Fitting a nanobody to the strands of a DUF493 protein

Exposed β-strands pose a mixed chemical problem for a binder. On this target, a DUF493 domain-containing protein from Cytophagales, they present leucine, valine and methionine close to lysines and a glutamate. A partner has to cover nonpolar surface without stranding charges or backbone groups away from water.

The target sequence is: MDQSTDSFKEKLDNTHSFPTLYVFKFIVKPDQVNEIEKLFPKHEVTQKSSSGGKYVSTTVKIMAASSQEIIDHYQEAAKIEGIISL

The starting nanobody sequence is: QVQLQESGGGLVQAGGSLRLSCAASAASGSIEIMGWYRQAPGKERAAAAAATDEGRTYAADSVKGRFTISRDNAKNTVYLQMNSLKPEDTAVYYCAAILEYDPLNRYWGQGTQVTVSS

Folding the sequences together gives this model.
Amino acid sequence: MDQSTDSFKEKLDNTHSFPTLYVFKFIVKPDQVNEIEKLFPKHEVTQKSSSGGKYVSTTVKIMAASSQEIIDHYQEAAKIEGIISL
Amino acid sequence: QVQLQESGGGLVQAGGSLRLSCAASAASGSIEIMGWYRQAPGKERAAAAAATDEGRTYAADSVKGRFTISRDNAKNTVYLQMNSLKPEDTAVYYCAAILEYDPLNRYWGQGTQVTVSS
């Protein structure tokens, strides 16, 4: 785990006690929504269009068991070209 | 902004049941998640069960099969049916809400005490 990931994990551990409810919001192109769905196969991915349909805001709501679970999801999502994680 | 009002806590014998309610008022937008956290003596507050506005539910492993959550979106109310209660379930139960436009914040009720005696 690199230094920036260690710092984020420490921040999550300091601000949350687990399990906790956590909401992910990602901005992607419409044809990338399936990629988000594949990262969260047991969760519903909801979406809203933005920028006149050029992008979508996707929302995933989970009960996270640990800070590492949250970090793992962000790391996998970061592999999606052009993704913005909010 | 949202105000949360809990009810239904109390003292119950191990193996017994309780039902908690939480009603949201003055919500200034869609409530993404409503649910319950609990804080046992000497421990930090942790999620127990939750329901999303789409109807999906979550439960912590420690309560799966015993606690059932339901949500009435028309009334902005969530209910927690707690069955097969154990002394380990003794805690203050806090209603929580996460609003659509502010997903990093949690709004909290005042808490309701649940005490499970052996």

Residues are numbered sequentially along each chain, without an antibody numbering scheme. All structures, and all verdicts on whether a mutation helps, harms or makes no difference, come from computation rather than measurement.

In the starting model, the binder's I33 and I98 lie against target L21 and V23, while its framework residues Y37 and A47 form hydrogen bonds along target P19 to L21. The binder's acidic E32, D53, E54 and E100 face the target lysines K25, K48 and K61. Each mutant is made from, and compared with, the working design, meaning the best sequence up to that point.

The first mutant carries R56Y in CDR2, and it scores far below the starting design. The arginine donates a hydrogen bond to the backbone of target K42. Tyrosine is stiffer and may be unable to reproduce that bond, but the mutant cannot be placed reliably on the target, so the cause is uncertain. R56 stays.

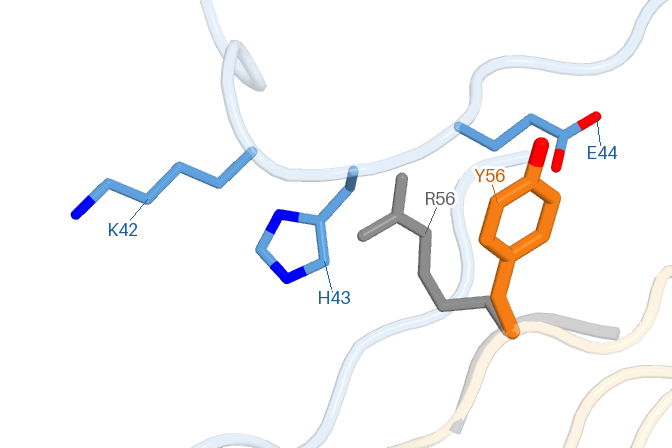
R56Y is laid onto the earlier design's pose near target K42, H43 and E44, with the old side chain gray, the new one orange and target residues blue. Each close-up shows one of several predicted models, with close polar atoms joined by dashes; a bond that most other predictions lack is treated as absent in the text.

Y58W in CDR2, together with R106I in CDR3, is predicted to destabilize the complex severely. Y58 rests on target H43, K61, I62 and M63 and bonds to the K61 backbone, while R106 touches target H16 and bonds to the L21 backbone. No dependable arrangement emerges for the mutant, and this pair alone cannot show which mutation is responsible. It is set aside.

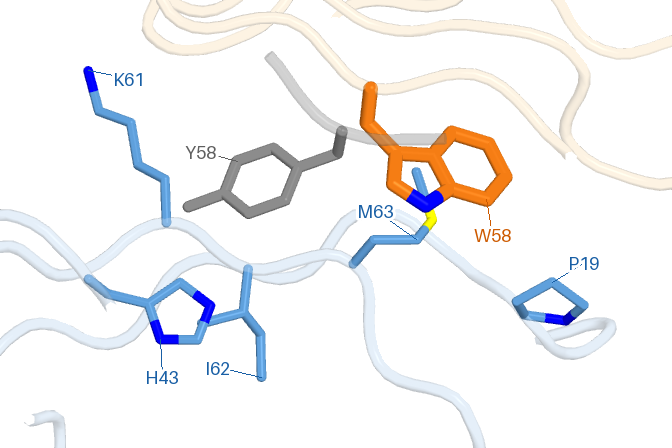
Y58W is shown with target P19, H43, K61, I62 and M63.

With I33V in CDR1, the modelled interaction gets weaker. Isoleucine reaches target L21, V23 and K61, whereas valine, shorter by one carbon, keeps only K61. The extra carbon probably helps cover the nonpolar patch, and small contact shifts elsewhere do not make up for it. The working design keeps I33.

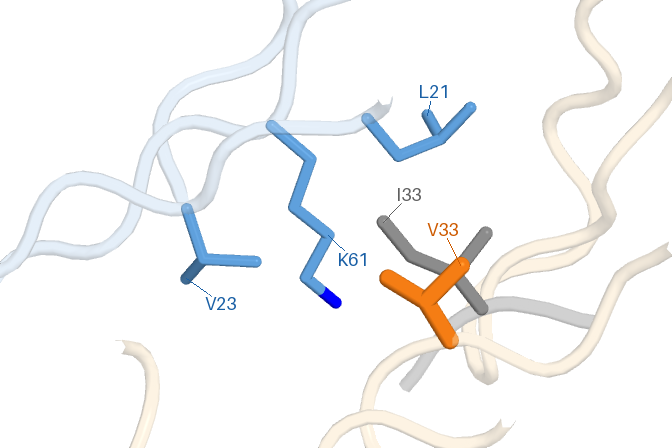
I33V is shown beside target L21, V23 and K61.

P103H in CDR3 improves predicted binding. Histidine preserves the proline's contacts with target V23 and K25, and it also reaches the target's terminal L86, lying against it and hydrogen bonding to its backbone. A ring that offers both a flat surface and polar nitrogens seems well suited to this spot. Binder A47 also gains contact with target L21, and this mutant becomes the working design.

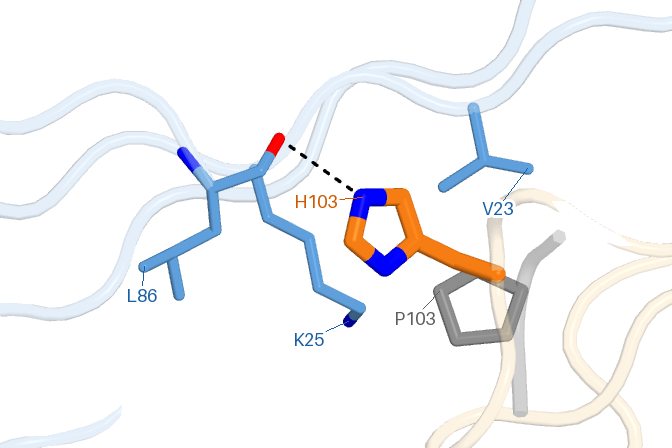
P103H appears with target V23, K25 and L86.

At the neighbouring position, L104I scores below the working design. Leucine only grazes target Y22, and isoleucine makes no consistent contact. So small a loss hardly explains the result, although branching nearer the backbone might alter the shape of CDR3. L104 is retained.

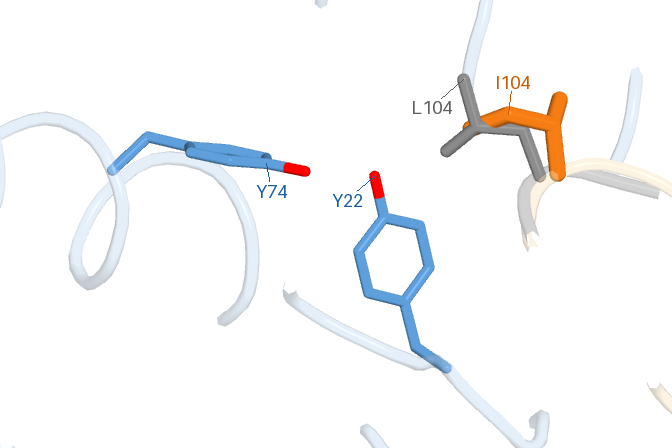
L104I is drawn near target Y22 and Y74.

H103N makes the modelled interaction much weaker. Asparagine still touches target V23 and even bonds to its backbone, but it gives up K25 and L86. A new hydrogen bond is apparently no substitute for the reach and surface of the ring, and histidine stays.

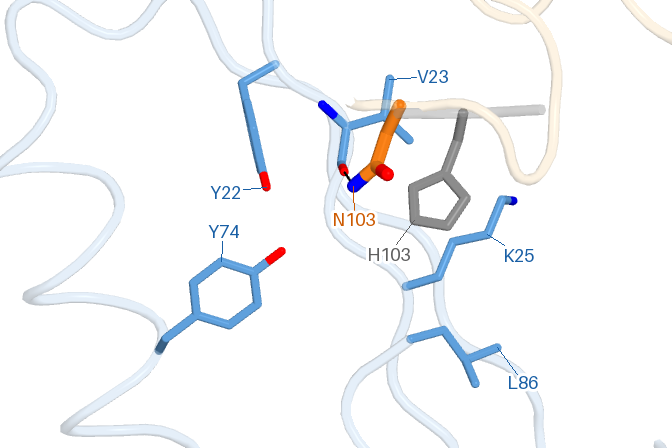
H103N is shown among target Y22, V23, K25, Y74 and L86.

Combining H103Y with R106T reduces predicted binding. Tyrosine covers target V23 and K25 but misses L86, while threonine loses the arginine's contacts with target H16 and L21. Binder I98 also slips off L21. Losing L86 is a plausible cause, but the two mutations cannot be separated here, and neither is kept.

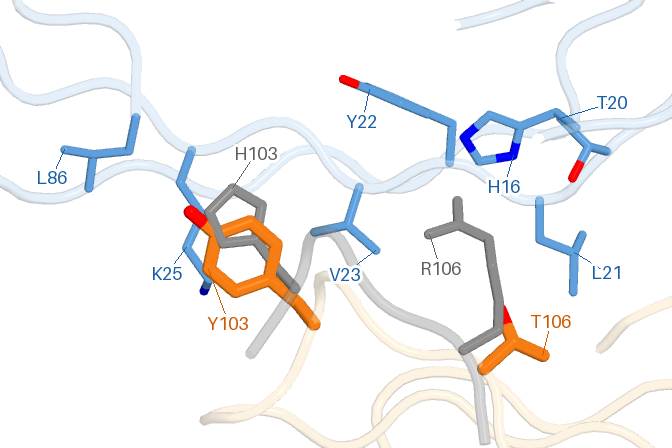
H103Y and R106T are shown with target H16, T20 to V23, K25 and L86.

A59V in CDR2 leaves predicted binding essentially unchanged. Alanine and valine both merely brush target M63, so the added nonpolar surface seems to find little to cover. The working design keeps alanine.

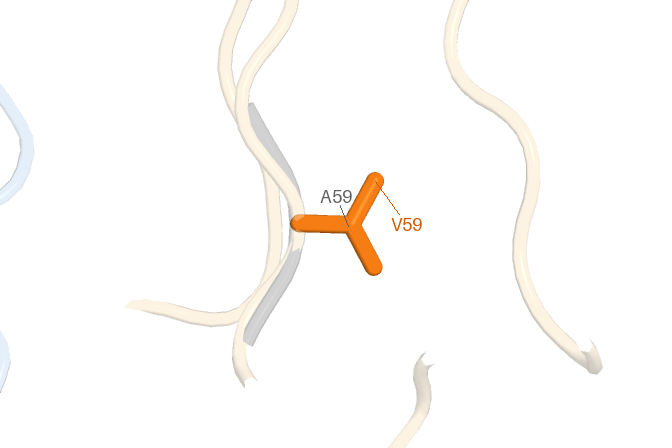
A59V is shown with no target residue close enough to be drawn.

H103D is predicted to destabilize the complex greatly. Aspartate keeps only the contact with target V23, losing K25 and L86. One might expect a carboxylate to pair with the nearby lysine, but no such salt bridge appears. Like the similarly sized asparagine, it seems unable to span this site, and it is discarded.

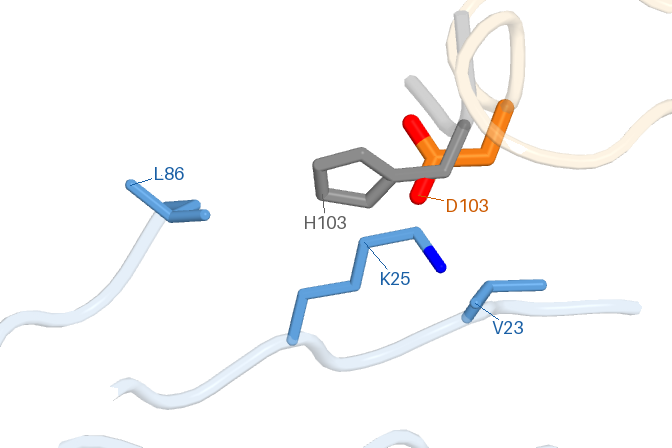
H103D is drawn beside target V23, K25 and L86.

The R106S mutant scores about level with the working design. Serine makes no lasting contact, so both the contact with target H16 and the bond to the L21 backbone disappear at little cost. Their benefit may be offset by the price of immobilizing and partly desolvating a long, charged side chain. With no clear gain, the mutation is not adopted.

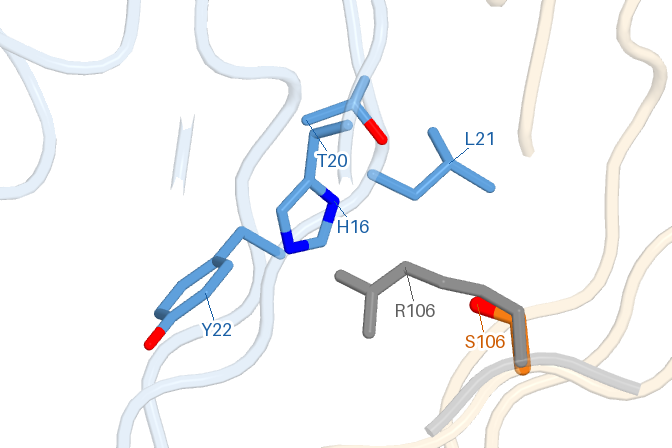
R106S appears with target H16, T20, L21 and Y22.

When D53W in CDR2 is paired with R106W, predicted binding is sharply reduced. The mutations remove the aspartate's salt bridge to target K61 and replace the arginine beside target H16 and L21. Lost charge pairing or crowding by either large ring could be responsible, but the model gives no trustworthy bound structure to decide between them. Both are dropped.

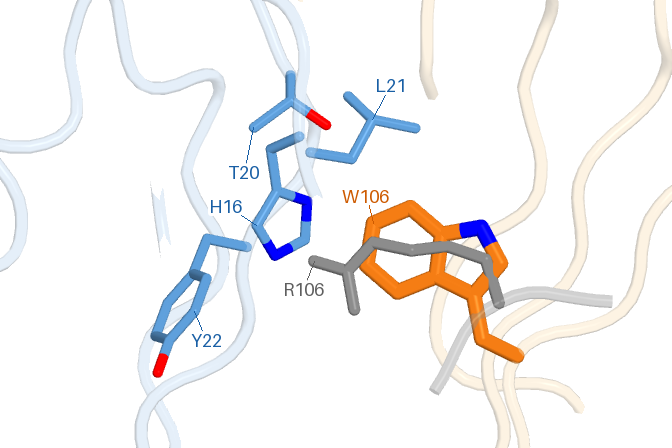
R106W is laid onto the earlier design's pose near target H16, T20, L21 and Y22.

E100Q and R106K, both in CDR3, together leave the modelled interaction about as strong as before. Glutamine loses the salt bridge to target K48 and only skims K25 and K48. Lysine keeps the bond to the target's L21 backbone, rests against that residue and hydrogen bonds to H16 and T20. A loss and a gain may cancel, or both may be small. The working design is not altered.

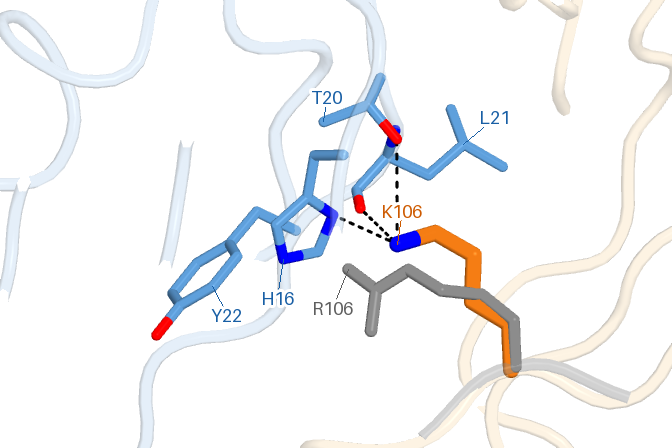
R106K is shown against target H16, T20, L21 and Y22.

I98F in CDR3 scores far below the working design. Isoleucine sits on target L21 and V23, and with phenylalanine the binder finds no well-defined position. Both side chains are hydrophobic, which suggests that the size and shape of the ring are the difficulty. I98 remains.

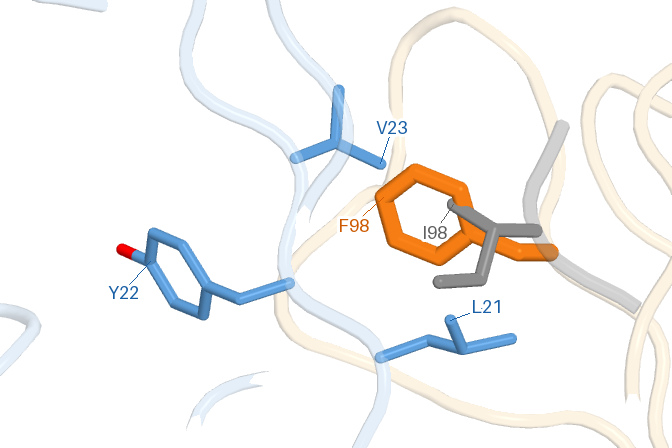
I98F is drawn with target L21, Y22 and V23.

The modelled interaction becomes far weaker with E32K in CDR1. Glutamate forms salt bridges to both K25 and K61 of the target, and the mutation would put a positive charge between those lysines. Repulsion is the natural inference, although the mutant's placement is too uncertain to show it. E32 is kept.

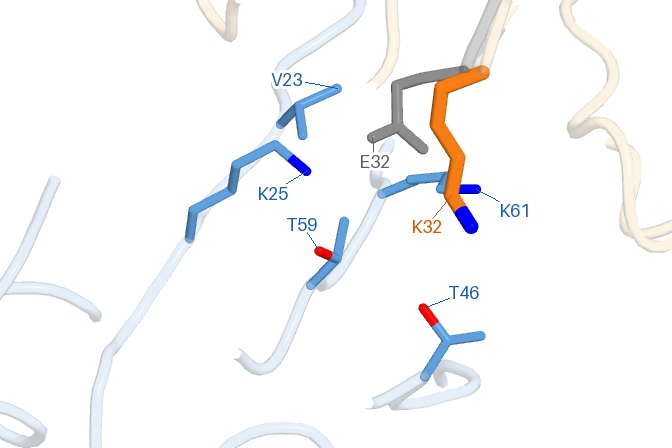
E32K is laid onto the earlier design's pose among target V23, K25, T46, T59 and K61.

T52Y in CDR2 greatly reduces predicted binding. The small threonine lies against target K61, which is also surrounded by the binder's acidic side chains. Tyrosine may crowd that arrangement, but no reliable complex is available to confirm this. Threonine stays.

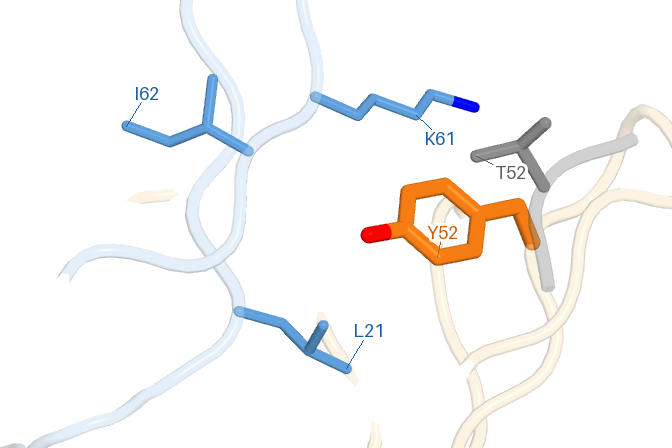
T52Y is shown near target L21, K61 and I62.

I33W with H103M is predicted to be strongly destabilizing to the complex. In the working design, I33 covers target L21 and V23, and H103 spans target V23, K25 and L86. Tryptophan could overfill the first site, and methionine lacks histidine's polar ring at the second. The mutant has no settled binding geometry, so the blame cannot be divided, and both mutations are rejected.

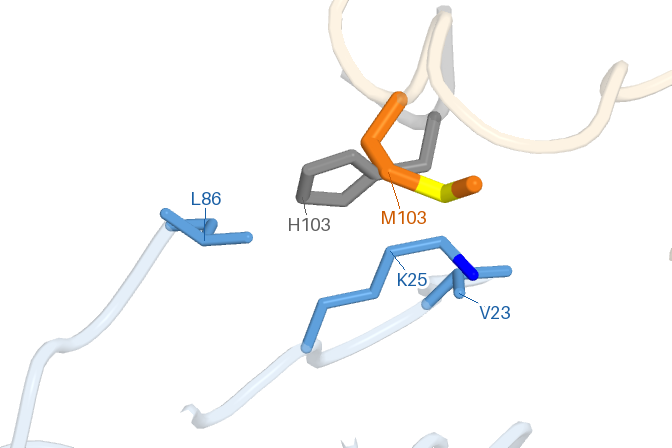
H103M is laid onto the earlier design's pose beside target V23, K25 and L86.

With I98Y, predicted binding is again much reduced. Tyrosine touches target L21 and bonds to its backbone, but it loses V23. Other contacts shift as well: binder R106 gains bonds to target T15 and T20, while binder A47 leaves target L21 and binder Y58 leaves target H43. Taken with I98F, this suggests that an aromatic ring fits poorly where isoleucine bridges two nonpolar side chains. Isoleucine is retained.

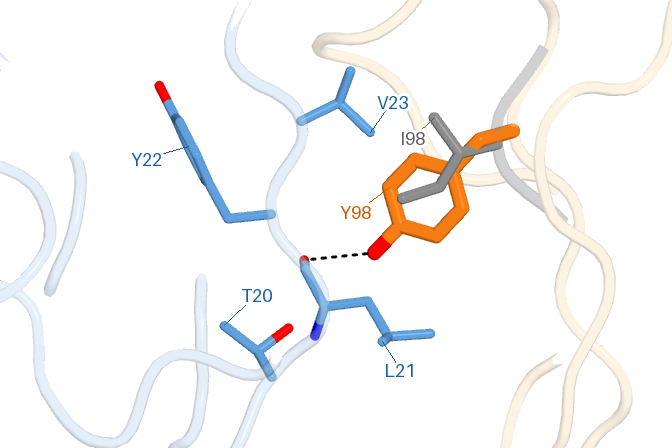
I98Y appears with target T20, L21, Y22 and V23.

R106I on its own is predicted to stabilize the complex. Isoleucine gives up the bond to the target's L21 backbone and makes only glancing contact with H16, T20 and L21, so the contacts do not explain the gain. Since serine is neutral here, removing the charge seems insufficient, and a modest nonpolar surface or an effect on loop shape may contribute. The result also points to Y58W as the likely liability in the earlier pair. R106I joins P103H in the working design.

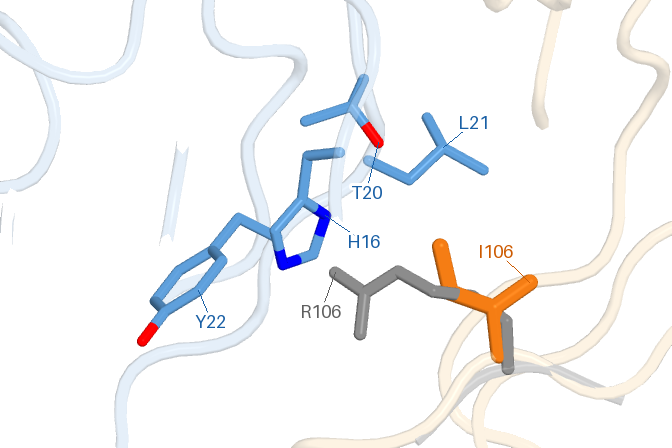
R106I is shown beside target H16, T20, L21 and Y22.

E54T and Y58L, both in CDR2, together make the modelled interaction stronger. Binder E54 pairs with target K61 but also lies close to the like charge of target E44. Threonine gives up the salt bridge and a contact with target T46, and hydrogen bonds to that glutamate instead. Leucine keeps the tyrosine's contacts with target I62 and M63 while losing those with H43 and K61, hydrogen bonds included. Elsewhere, binder R56 settles against target E44 and binder A47 leaves target L21. Relief of repulsion is a reasonable explanation, but neither mutation is tested alone. Both are carried forward.

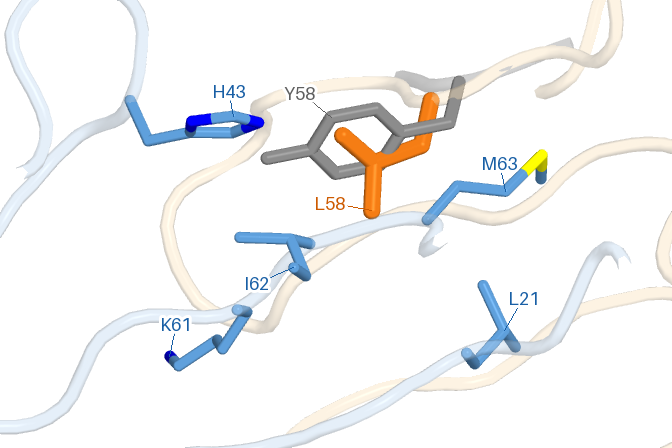
Y58L is drawn with target L21, H43, K61, I62 and M63.

The best design overall therefore carries E54T, Y58L, P103H and R106I. It scores far above the starting nanobody, and its interface is predicted with confidence.

Its sequence is: QVQLQESGGGLVQAGGSLRLSCAASAASGSIEIMGWYRQAPGKERAAAAAATDTGRTLAADSVKGRFTISRDNAKNTVYLQMNSLKPEDTAVYYCAAILEYDHLNIYWGQGTQVTVSS

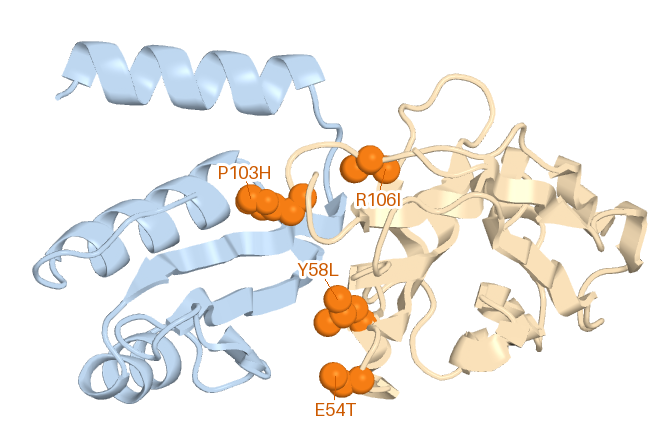
The whole final complex is shown with the target pale blue, the binder pale orange and the side chains of E54T, Y58L, P103H and R106I as orange spheres.

The predictions favor a binder that covers target L21 and V23 with aliphatic side chains of closely matched size. Isoleucine serves at binder positions 33 and 98, where valine at the former and aromatic rings at the latter fare worse. Beside this patch, binder Y37 and A47 maintain hydrogen bonds along target P19 to L21, although neither is tested by mutation. At binder position 103, histidine is preferred among the residues tried, probably because it spans target V23, K25 and L86 and bonds to the L86 backbone.

Around this centre, the predictions favor charges matched to their immediate neighbours. Binder E32 and D53 pair with the target's lysines, with a small T52 alongside, while a neutral hydrogen bonding residue at 54, facing target E44, does well in combination with leucine at 58 over target I62 and M63. The binder's R56 and L104 are better kept than exchanged as tried, and position 106 favors isoleucine despite making little contact. The changes to avoid are a positive charge between target K25 and K61, short polar side chains at binder position 103, and new or larger aromatic rings at binder positions 52, 56, 98 and probably 58.